The target is a bacterial methionine aminopeptidase.

Target sequence: MIIIKSQRELELMRKAGKITALALEEIEKHIKPGITTLELNKIAEEFILSQNATPTFKGYQGFPAAICTSVNEEVVHGIPGLKILKDGDIISVDVGAEFEGYNGDAARTFPVGNVKSDAMHLIEVTKQSFFEGIAYAKPGYRLSDISNAVQRYVESHNFSVVRDYVGHGIGQKMHEDPQIPNFGPPGKGPRLRQGMTLAIEPMVNMGGYEVYTLENNWTVVTKDGSLSAHYENTIAITDGEPEILTMI

Starting nanobody, numbered sequentially along its chain: DVQLVESGGGLVQPGGSLRLSCAASGFTDSIQEMGWFRQAPGKEREFIGAIYISSGSPFYAVSVKGRFTISRDNSKNTLYLQMNSLRPEDTAVYYCAANVYDRSTGSLIIYWGQGTLVTVSS

Structure prediction before any mutation:
């Protein structure tokens, strides 16, 4: 069952989304060679708390940190810890913030120092695939129109879309219906309706699409060791263009 | 009070093996992960690998994957680094670190050992 949000609920989600976006901006200021991913987690958690919000991921299904930090071949769900960022790394940071019972969810992939041109290309294609997808995030389209647009754009650049992890509805729960794959044929699934709130999150591998979870039971990595990038926003479907809740 | 003590460093020939130990003591809070770093003269500290205490799952930097193994003795809070096929470029001071959940602050904190020297030379 897909939950349609009232104007009051959307206003709370705009506030949660703004906090989420500002947290990502605060984290970005500190991304440089020599910082640990745990230091980034501390910065993020302190910022979210300072905004009278809570980091949704902390304790969520046992996750031990406020944010996910996924470096290079790590796709999603990387645990902040002892790893030190190096010049040439890329890092995906995923932030969830809950404000007055409502959630925002967003992710960005940042270069660390001077990265190679193919890594920058991966980052840019991943980001642009999000925008290609949400061009279909309007009444009159179906959910898989978003999924198909993401896939077409990514594959036209000779990258691959992660198949095992999906976007989702979002609201009072971090994960609500529907599931939103980043691939598939167009014209399928639920019709998009005003008041739906969706986390659209392309996860793009430089090599093949296959992934697996490390023995820590959280961190997902590319099977072939290639770089992976993640870009995500929470959006609301309107009567026209989608509203991106997690952009400043 | 809180201590990480590395041991097992020394001189070893190229192609040889060495096992480092890190004994953790004085921790009243929950250790979440333990790991190894190294620092060669004039270089920045390099991450080697770590192990999650809850799952016993190790993970490694690319530079040492397949040559180094991290393990832990659950009963003694001791972390091990088994280093095989050693090369002169593995010469460094090796440091143990612990990522600890501090109940008083509700935050994760890193503690460092003093280091143990490994020299790989003919």
């Amino acid at each position: 069952m897909i939950i349609i949000k009232s104007q009051r609920e959307l206003e709370l989600m705009r506030k949660a989304g703004k906090i989420t976006a500002l947290a990502l901006e605060e984290i970005e200021k500190h991304i440089k060679p020599g910082i640990t991913t745990l230091e980034l987690n501390k910065i993020a958690e302190e910022f979210i708390l300072s905004q009278n919000a809570t980091p949704t991921f902390k304790g969520y299904q046992g996750f031990p940190a406020a944010i996910c930090t996924s470096v290079n071949e790590e796709v999603v769900h990387g645990i902040p810890g002892l790893k030190i960022l190096k010049d040439g790394d890329i890092i995906s940071v995923d932030v969830g913030a809950e404000f007055e019972g409502y959630n925002g969810d967003a992710a960005r992939t940042f270069p660390v120092g001077n990265v190679k041109s193919d890594a920058m290309h991966l980052i840019e294609v991943t980001k642009q695939s999000f925008f290609e997808g949400i061009a279909y995030a309007k009444p009159g389209y179906r959910l898989s129109d978003i999924s198909n647009a993401v896939q077409r754009y990514v594959e036209s650049h000779n990258f691959s879309v992660v198949r095992d992890y999906v976007g989702h509805g979002i609201g009072q729960k971090m994960h609500e219906d529907p599931q939103i794959p980043n691939f598939g044929p167009p014209g399928k699934g639920p019709r998009l309706r005003q008041g739906m709130t969706l986390a659209i999150e392309p996860m793009v591998n430089m090599g093949g699409y296959e992934v697996y979870t490390l023995e820590n039971n959280w961190t997902v990595v590319t099977k072939d060791g290639s770089l992976s990038a993640h870009y995500e926003n929470t959006i609301a479907i309107t009567d026209g263009e989608p509203e991106i809740l997690t952009m400043i | 009070d809180v201590q990480l003590v590395e041991s097992g460093g020394g001189l070893v020939q190229p192609g040889g093996s060495l096992r480092l130990s890190c004994a953790a003591s004085g921790f009243t809070d929950s250790i979440q992960e333990m790991g190894w770093f190294r620092q060669a003269p004039g270089k920045e500290r390099e991450f080697i690998g770590a192990i999650y205490i809850s799952s016993g799952s190790p993970f490694y930097a690319v530079s040492v994957k397949g040559r180094f193994t991290i393990s832990r003795d659950n009963s003694k809070n001791t972390l091990y680094l088994q280093m095989n096929s050693l090369r002169p470029e593995d010469t460094a001071v090796y440091y143990c670190a612990a990522n600890v959940y501090d109940r008083s602050t509700g935050s994760l904190i890193i503690y460092w050992g003093q280091g143990t020297l490994v020299t790989v030379s003919s």

Every structure and outcome described here is computed, and none rests on a measurement.

The first step combines E33D, N99A and G106F. In the starting binder, Glu33 of CDR1 lies against the target's Gly81 and Leu82 and hydrogen-bonds to the Leu82 backbone. In CDR3, Asn99 also touches Leu82, while the Gly106 backbone bonds to target Lys58. The combination is disfavored by the calculation, which finds no reliable placement for the variant. Shortening two side chains around Leu82 may loosen the fit, or phenylalanine may distort the loop, but these effects cannot be separated.

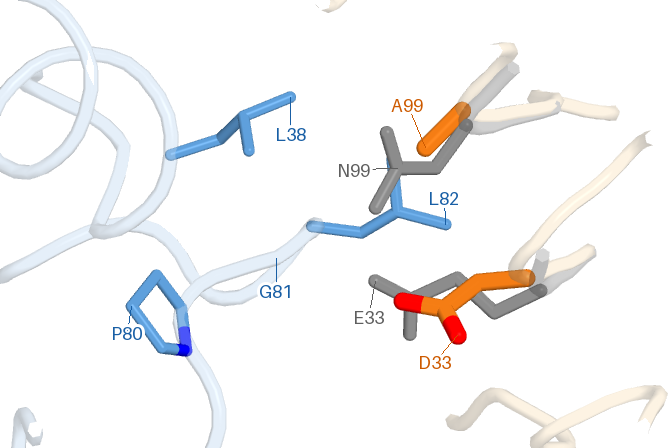
E33D and N99A laid onto the earlier pose, with old side chains gray, new ones orange, and target residues Leu38, Pro80, Gly81 and Leu82 blue. Each close-up shows one of several predicted models, with close polar atoms joined by dashes; the text counts only contacts that most of the models share.

The next step, E33M, changes only the glutamate that bonds to the backbone of target Leu82. The modelled interface deteriorates, and the starting design remains the incumbent. No dependable complex emerges. Methionine has similar reach but lacks the carboxylate, which suggests that the hydrogen bond matters more here than added nonpolar surface.

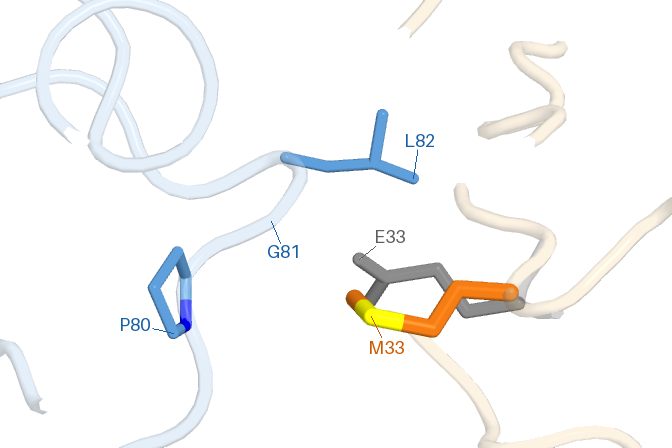
E33M laid onto the earlier pose, beside target Pro80, Gly81 and Leu82.

L108D replaces a CDR3 leucine that rests on the target's Leu38. The calculation disfavors the mutation and leaves the binder's position uncertain. A carboxylate is costly to strip of water, and a leucine neighbor offers nothing in return, so this site probably needs a nonpolar side chain.

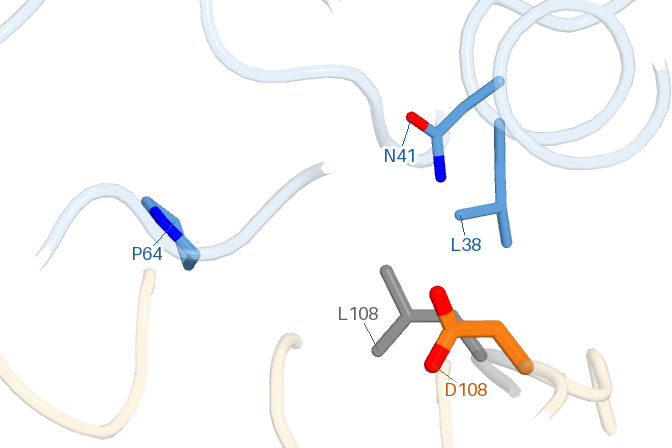
L108D with target Leu38, Asn41 and Pro64.

In CDR2, S57N enlarges a serine that touches target Glu215. The modelled interface is about as good as before, and the incumbent stays. Asn57 finds no lasting partner. Elsewhere, binder Ala50 takes over from Ala97 in touching target Leu82, and binder Tyr52 leaves target Ile79. The serine's contact appears to contribute little.

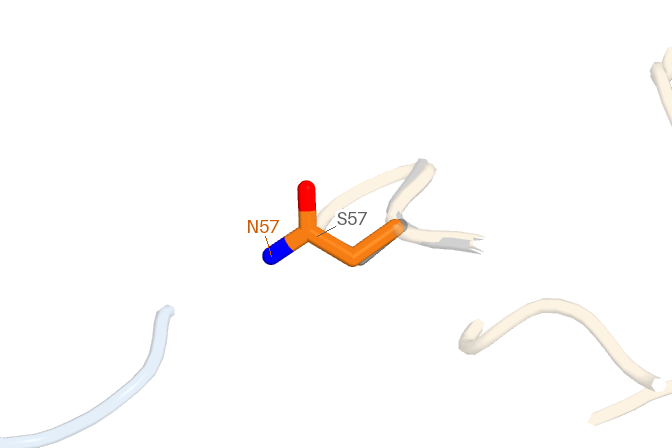
S57N with the old binder laid onto the new pose and no target residue near enough to draw.

N99F puts an aromatic ring in place of the CDR3 asparagine beside target Leu82. This step is disfavored by the calculation. The variant has no well-defined pose, so its contacts cannot supply a reason, though the ring may simply be too large for the space.

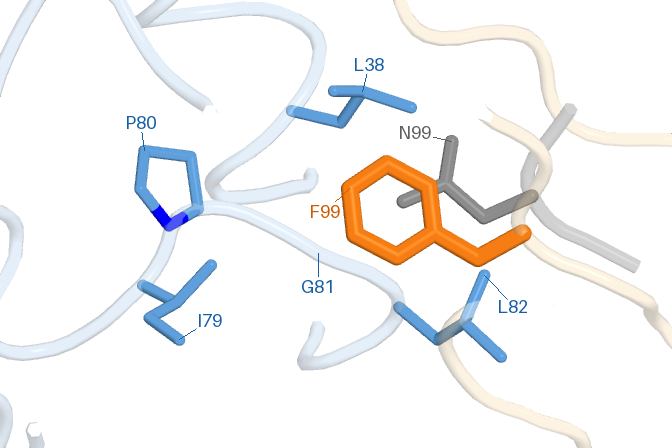
N99F among target Leu38, Ile79, Pro80, Gly81 and Leu82.

Q32L alters a CDR1 glutamine that has no consistent contact with the target. The modelled interface improves, and the variant becomes the incumbent. Leu32 itself only grazes target Pro64, but the binder's Tyr101 and Leu108 now settle against that proline, and Asn99 gains a hydrogen bond to the backbone of target Pro80. In exchange, binder Phe47 loses target Leu82 and Lys83, and Tyr52 loses Ile79. The leucine probably helps organize a small hydrophobic cluster around the proline ring, acting largely through its neighbors.

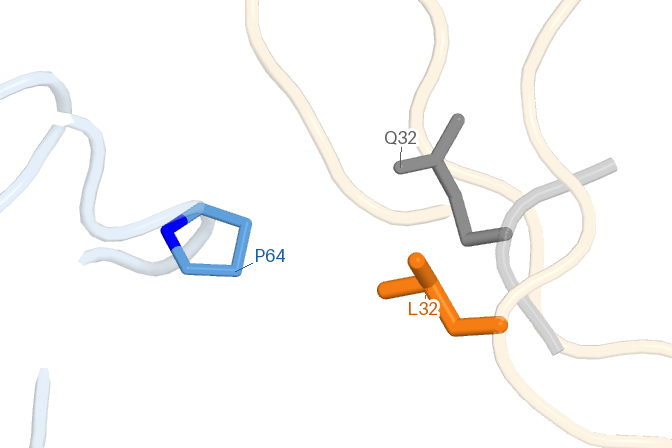
Q32L beside target Pro64.

With Leu32 in place, the following step introduces E33D, Y52E and S57R. Glu33 still holds target Gly81 and Leu82, Tyr52 only brushes target Glu74 and Asn216, and Ser57 now has no regular partner. The calculation favors the set, and all three mutations are carried forward. Asp33 preserves the glutamate's contacts, including the backbone hydrogen bond, and Glu52 bonds to Asn216. Arg57 forms salt bridges with target Glu73 and Glu74 and lies against Leu214, although it also approaches the like charge of Lys83. Pairing with the acidic loop is a plausible source of the gain, but this step does not isolate it. It does show that aspartate can be accommodated at position 33.

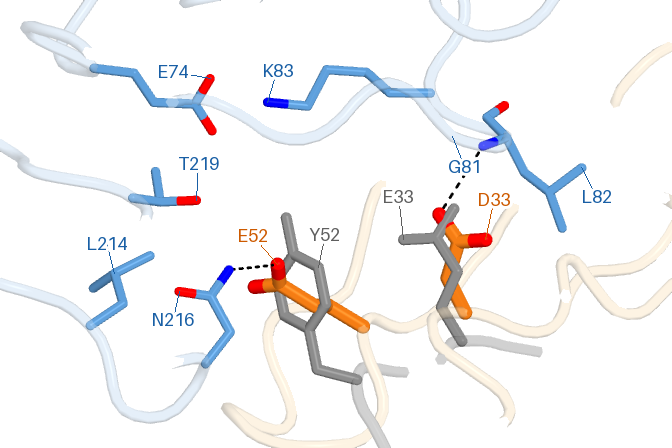
E33D and Y52E with target residues including Glu74, Gly81, Leu82 and Asn216.

N99S, T105S and G106L then change CDR3 together. In the incumbent, Asn99 touches target Leu38 and Leu82 and bonds to the Pro80 backbone, Thr105 makes no persistent contact, and the Gly106 backbone bonds to target Lys58. The modelled interface deteriorates sharply, with no trustworthy pose remaining. Serine may be too short to do the asparagine's work, and leucine may resist a backbone shape that glycine allows. As in the first step, positions 99 and 106 change at once, so neither can be singled out.

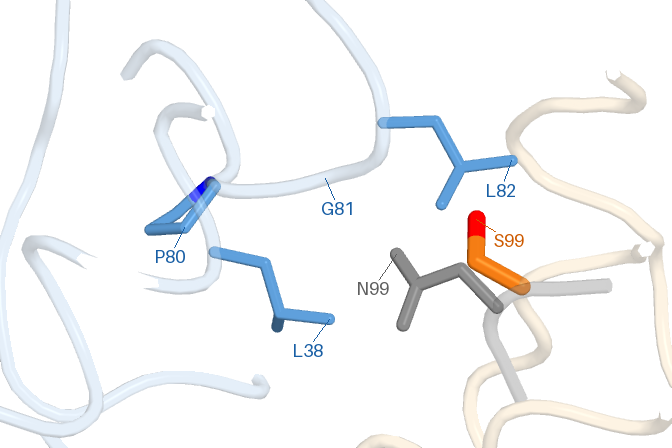
N99S with target Leu38, Pro80, Gly81 and Leu82.

R57I exchanges the arginine that pairs with target Glu73 and Glu74 and leans on Leu214. The mutation is disfavored by the calculation, so Arg57 stays. Isoleucine makes no sustained contact, not even with the leucine. Together with the interchangeable serine and asparagine seen earlier, this suggests that the position contributes when its side chain has both length and positive charge.

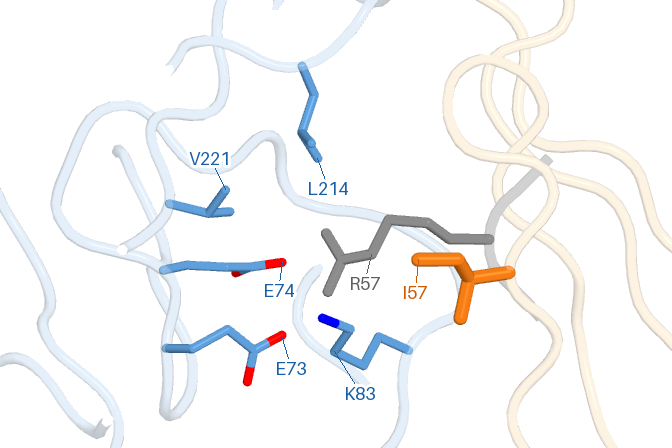
R57I with target Glu73, Glu74, Lys83, Leu214 and Val221.

L32Q restores the original glutamine in place of the leucine, which by now sits against target Pro64. The calculation strongly disfavors the reversion. Gln32 leaves the proline and only skims target Ile79 and Asn216. Binder Leu108 picks up Ile79, but Ser54 loses a hydrogen bond to the Asn216 backbone and Arg57 comes off target Leu214. Changes as far away as CDR2 suggest that Leu32 helps seat the whole binder.

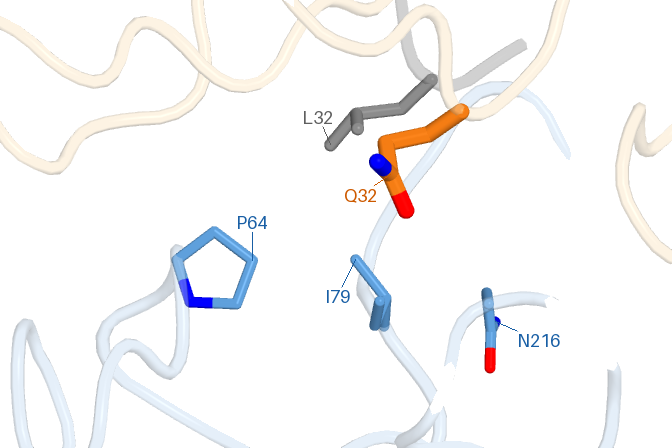
L32Q with target Pro64, Ile79 and Asn216.

I110K substitutes lysine for a CDR3 isoleucine whose only partner in the incumbent is target Leu82. The modelled interface improves greatly, and Lys110 is kept. The lysine lies against both Leu38 and Leu82 of the target. Binder Phe47 regains target Lys83, while Phe37 loses Leu82 and Ser54 loses its bond to the Asn216 backbone. Lysine's flexible hydrocarbon stem may cover both leucines while leaving its charge in water. No salt bridge appears, however, and the contacts do not fully explain so large a gain.

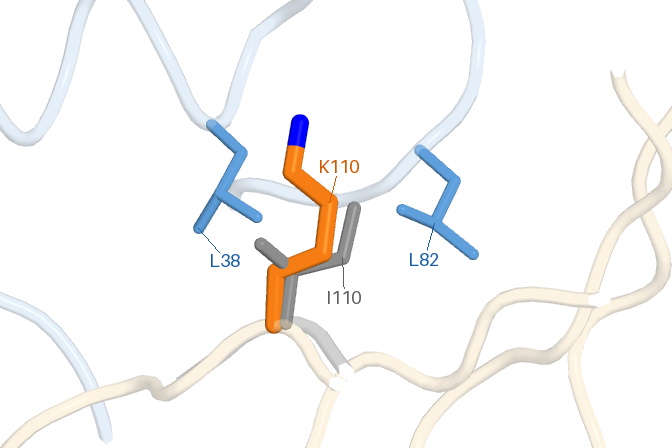
I110K beside target Leu38 and Leu82.

The next step applies D33S, S107R and L108F to this new incumbent. Asp33 touches target Gly81 and bonds to the Leu82 backbone, Ser107 hydrogen-bonds to target Lys58, and Leu108 fits among target Leu38, Pro64 and Pro80. The trio is heavily disfavored by the calculation, and the binder cannot be placed with confidence. Each mutation is suspect: serine may fall short of the backbone, arginine brings positive charge toward a lysine, and phenylalanine may overfill the leucine's space.

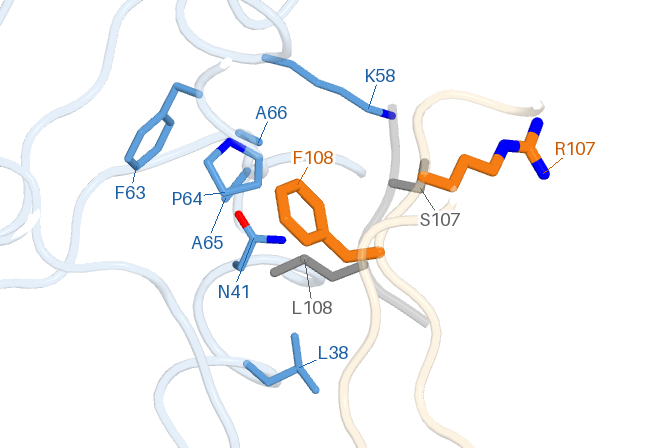
L108F and S107R laid onto the earlier pose, near target residues including Leu38, Lys58, Phe63 and Pro64.

N99F now returns in a setting where the asparagine touches target Leu38 and Leu82 and bonds to the Pro80 backbone. The modelled interface deteriorates severely. The binder adopts a different pose, in which Phe99 makes only glancing contact with target Ser156. The ring cannot replace the amide's hydrogen bond, and its rejection in the starting design, where that bond is absent, points to bulk as a further problem.

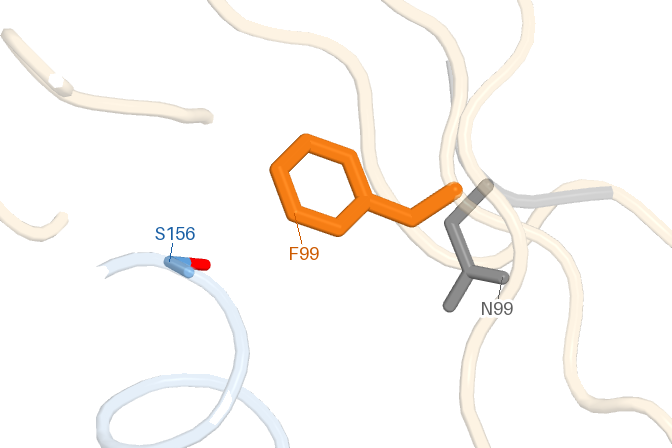
N99F near target Ser156, with the old binder laid onto the new pose.

G35F adds a large side chain at a CDR1 glycine that lightly touches target Leu82. The calculation disfavors it by a wide margin and yields no convincing complex. The absence of a side chain here probably leaves room for the target's leucine, which a phenyl ring would displace.

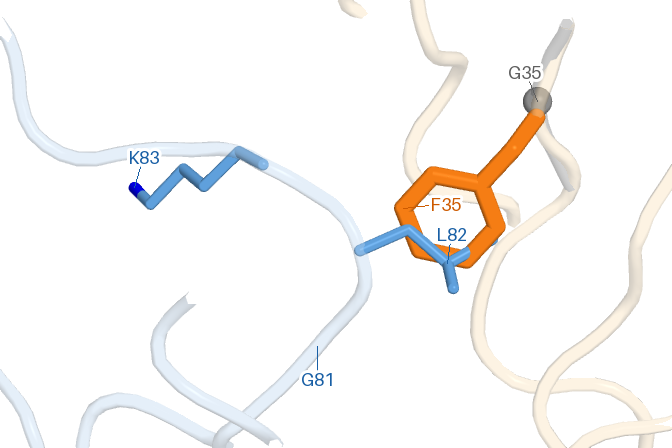
G35F laid onto the earlier pose, beside target Gly81, Leu82 and Lys83.

A97M lengthens a CDR3 alanine that also lies against target Leu82. Again the modelled interface deteriorates greatly, and the incumbent is retained. There is no settled pose to inspect, but crowding is the likely cause, since a methyl group already reaches the leucine.

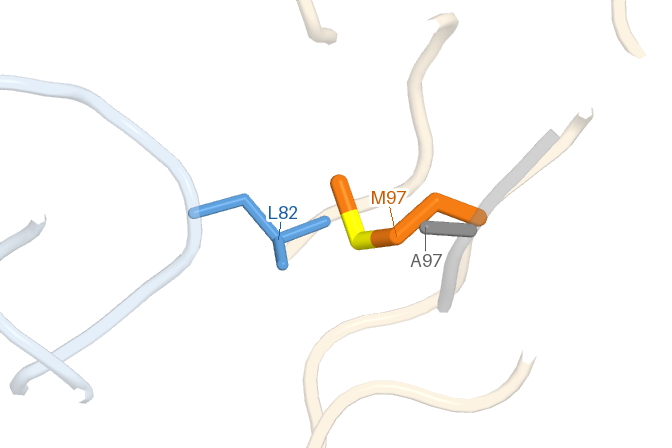
A97M laid onto the earlier pose, beside target Leu82.

The best design overall carries Q32L, E33D, Y52E, S57R and I110K. It is strongly favored by the calculation over the starting nanobody, and its interface is predicted with confidence.

Final sequence: DVQLVESGGGLVQPGGSLRLSCAASGFTDSILDMGWFRQAPGKEREFIGAIEISSGRPFYAVSVKGRFTISRDNSKNTLYLQMNSLRPEDTAVYYCAANVYDRSTGSLIKYWGQGTLVTVSS

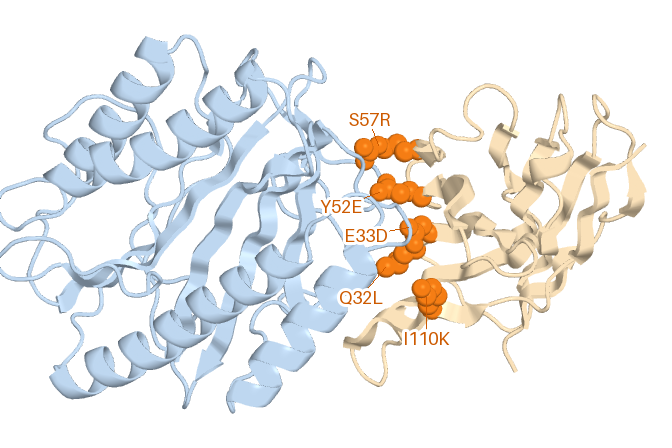
The final complex, with the target pale blue, the binder pale orange, and side chains that differ from the start as orange spheres.

The predictions favor a binder that surrounds the target's Leu82 without crowding it. That means small residues at binder positions 35 and 97, an acidic side chain at 33 to bond to the Leu82 backbone, and asparagine at 99 to bond to the Pro80 backbone. At 110, lysine spans target Leu38 and Leu82 and is much preferred to isoleucine. Nearby, target Pro64 calls for nonpolar cover, supplied by the binder's Leu32, Tyr101 and Leu108.

The target's Glu73 and Glu74 are best met by a long, positive side chain at binder position 57. The case for binder Glu52 is less clear, since it is never tested alone and ends up near the like charge of Glu74. Keeping binder Gly106 and Ser107 near target Lys58 is prudent, although they too change only in combinations. The predictions weigh against bulk at 35, 97 or 99, against methionine in place of the acid at 33, and against polar or charged replacements for the leucines at 32 and 108.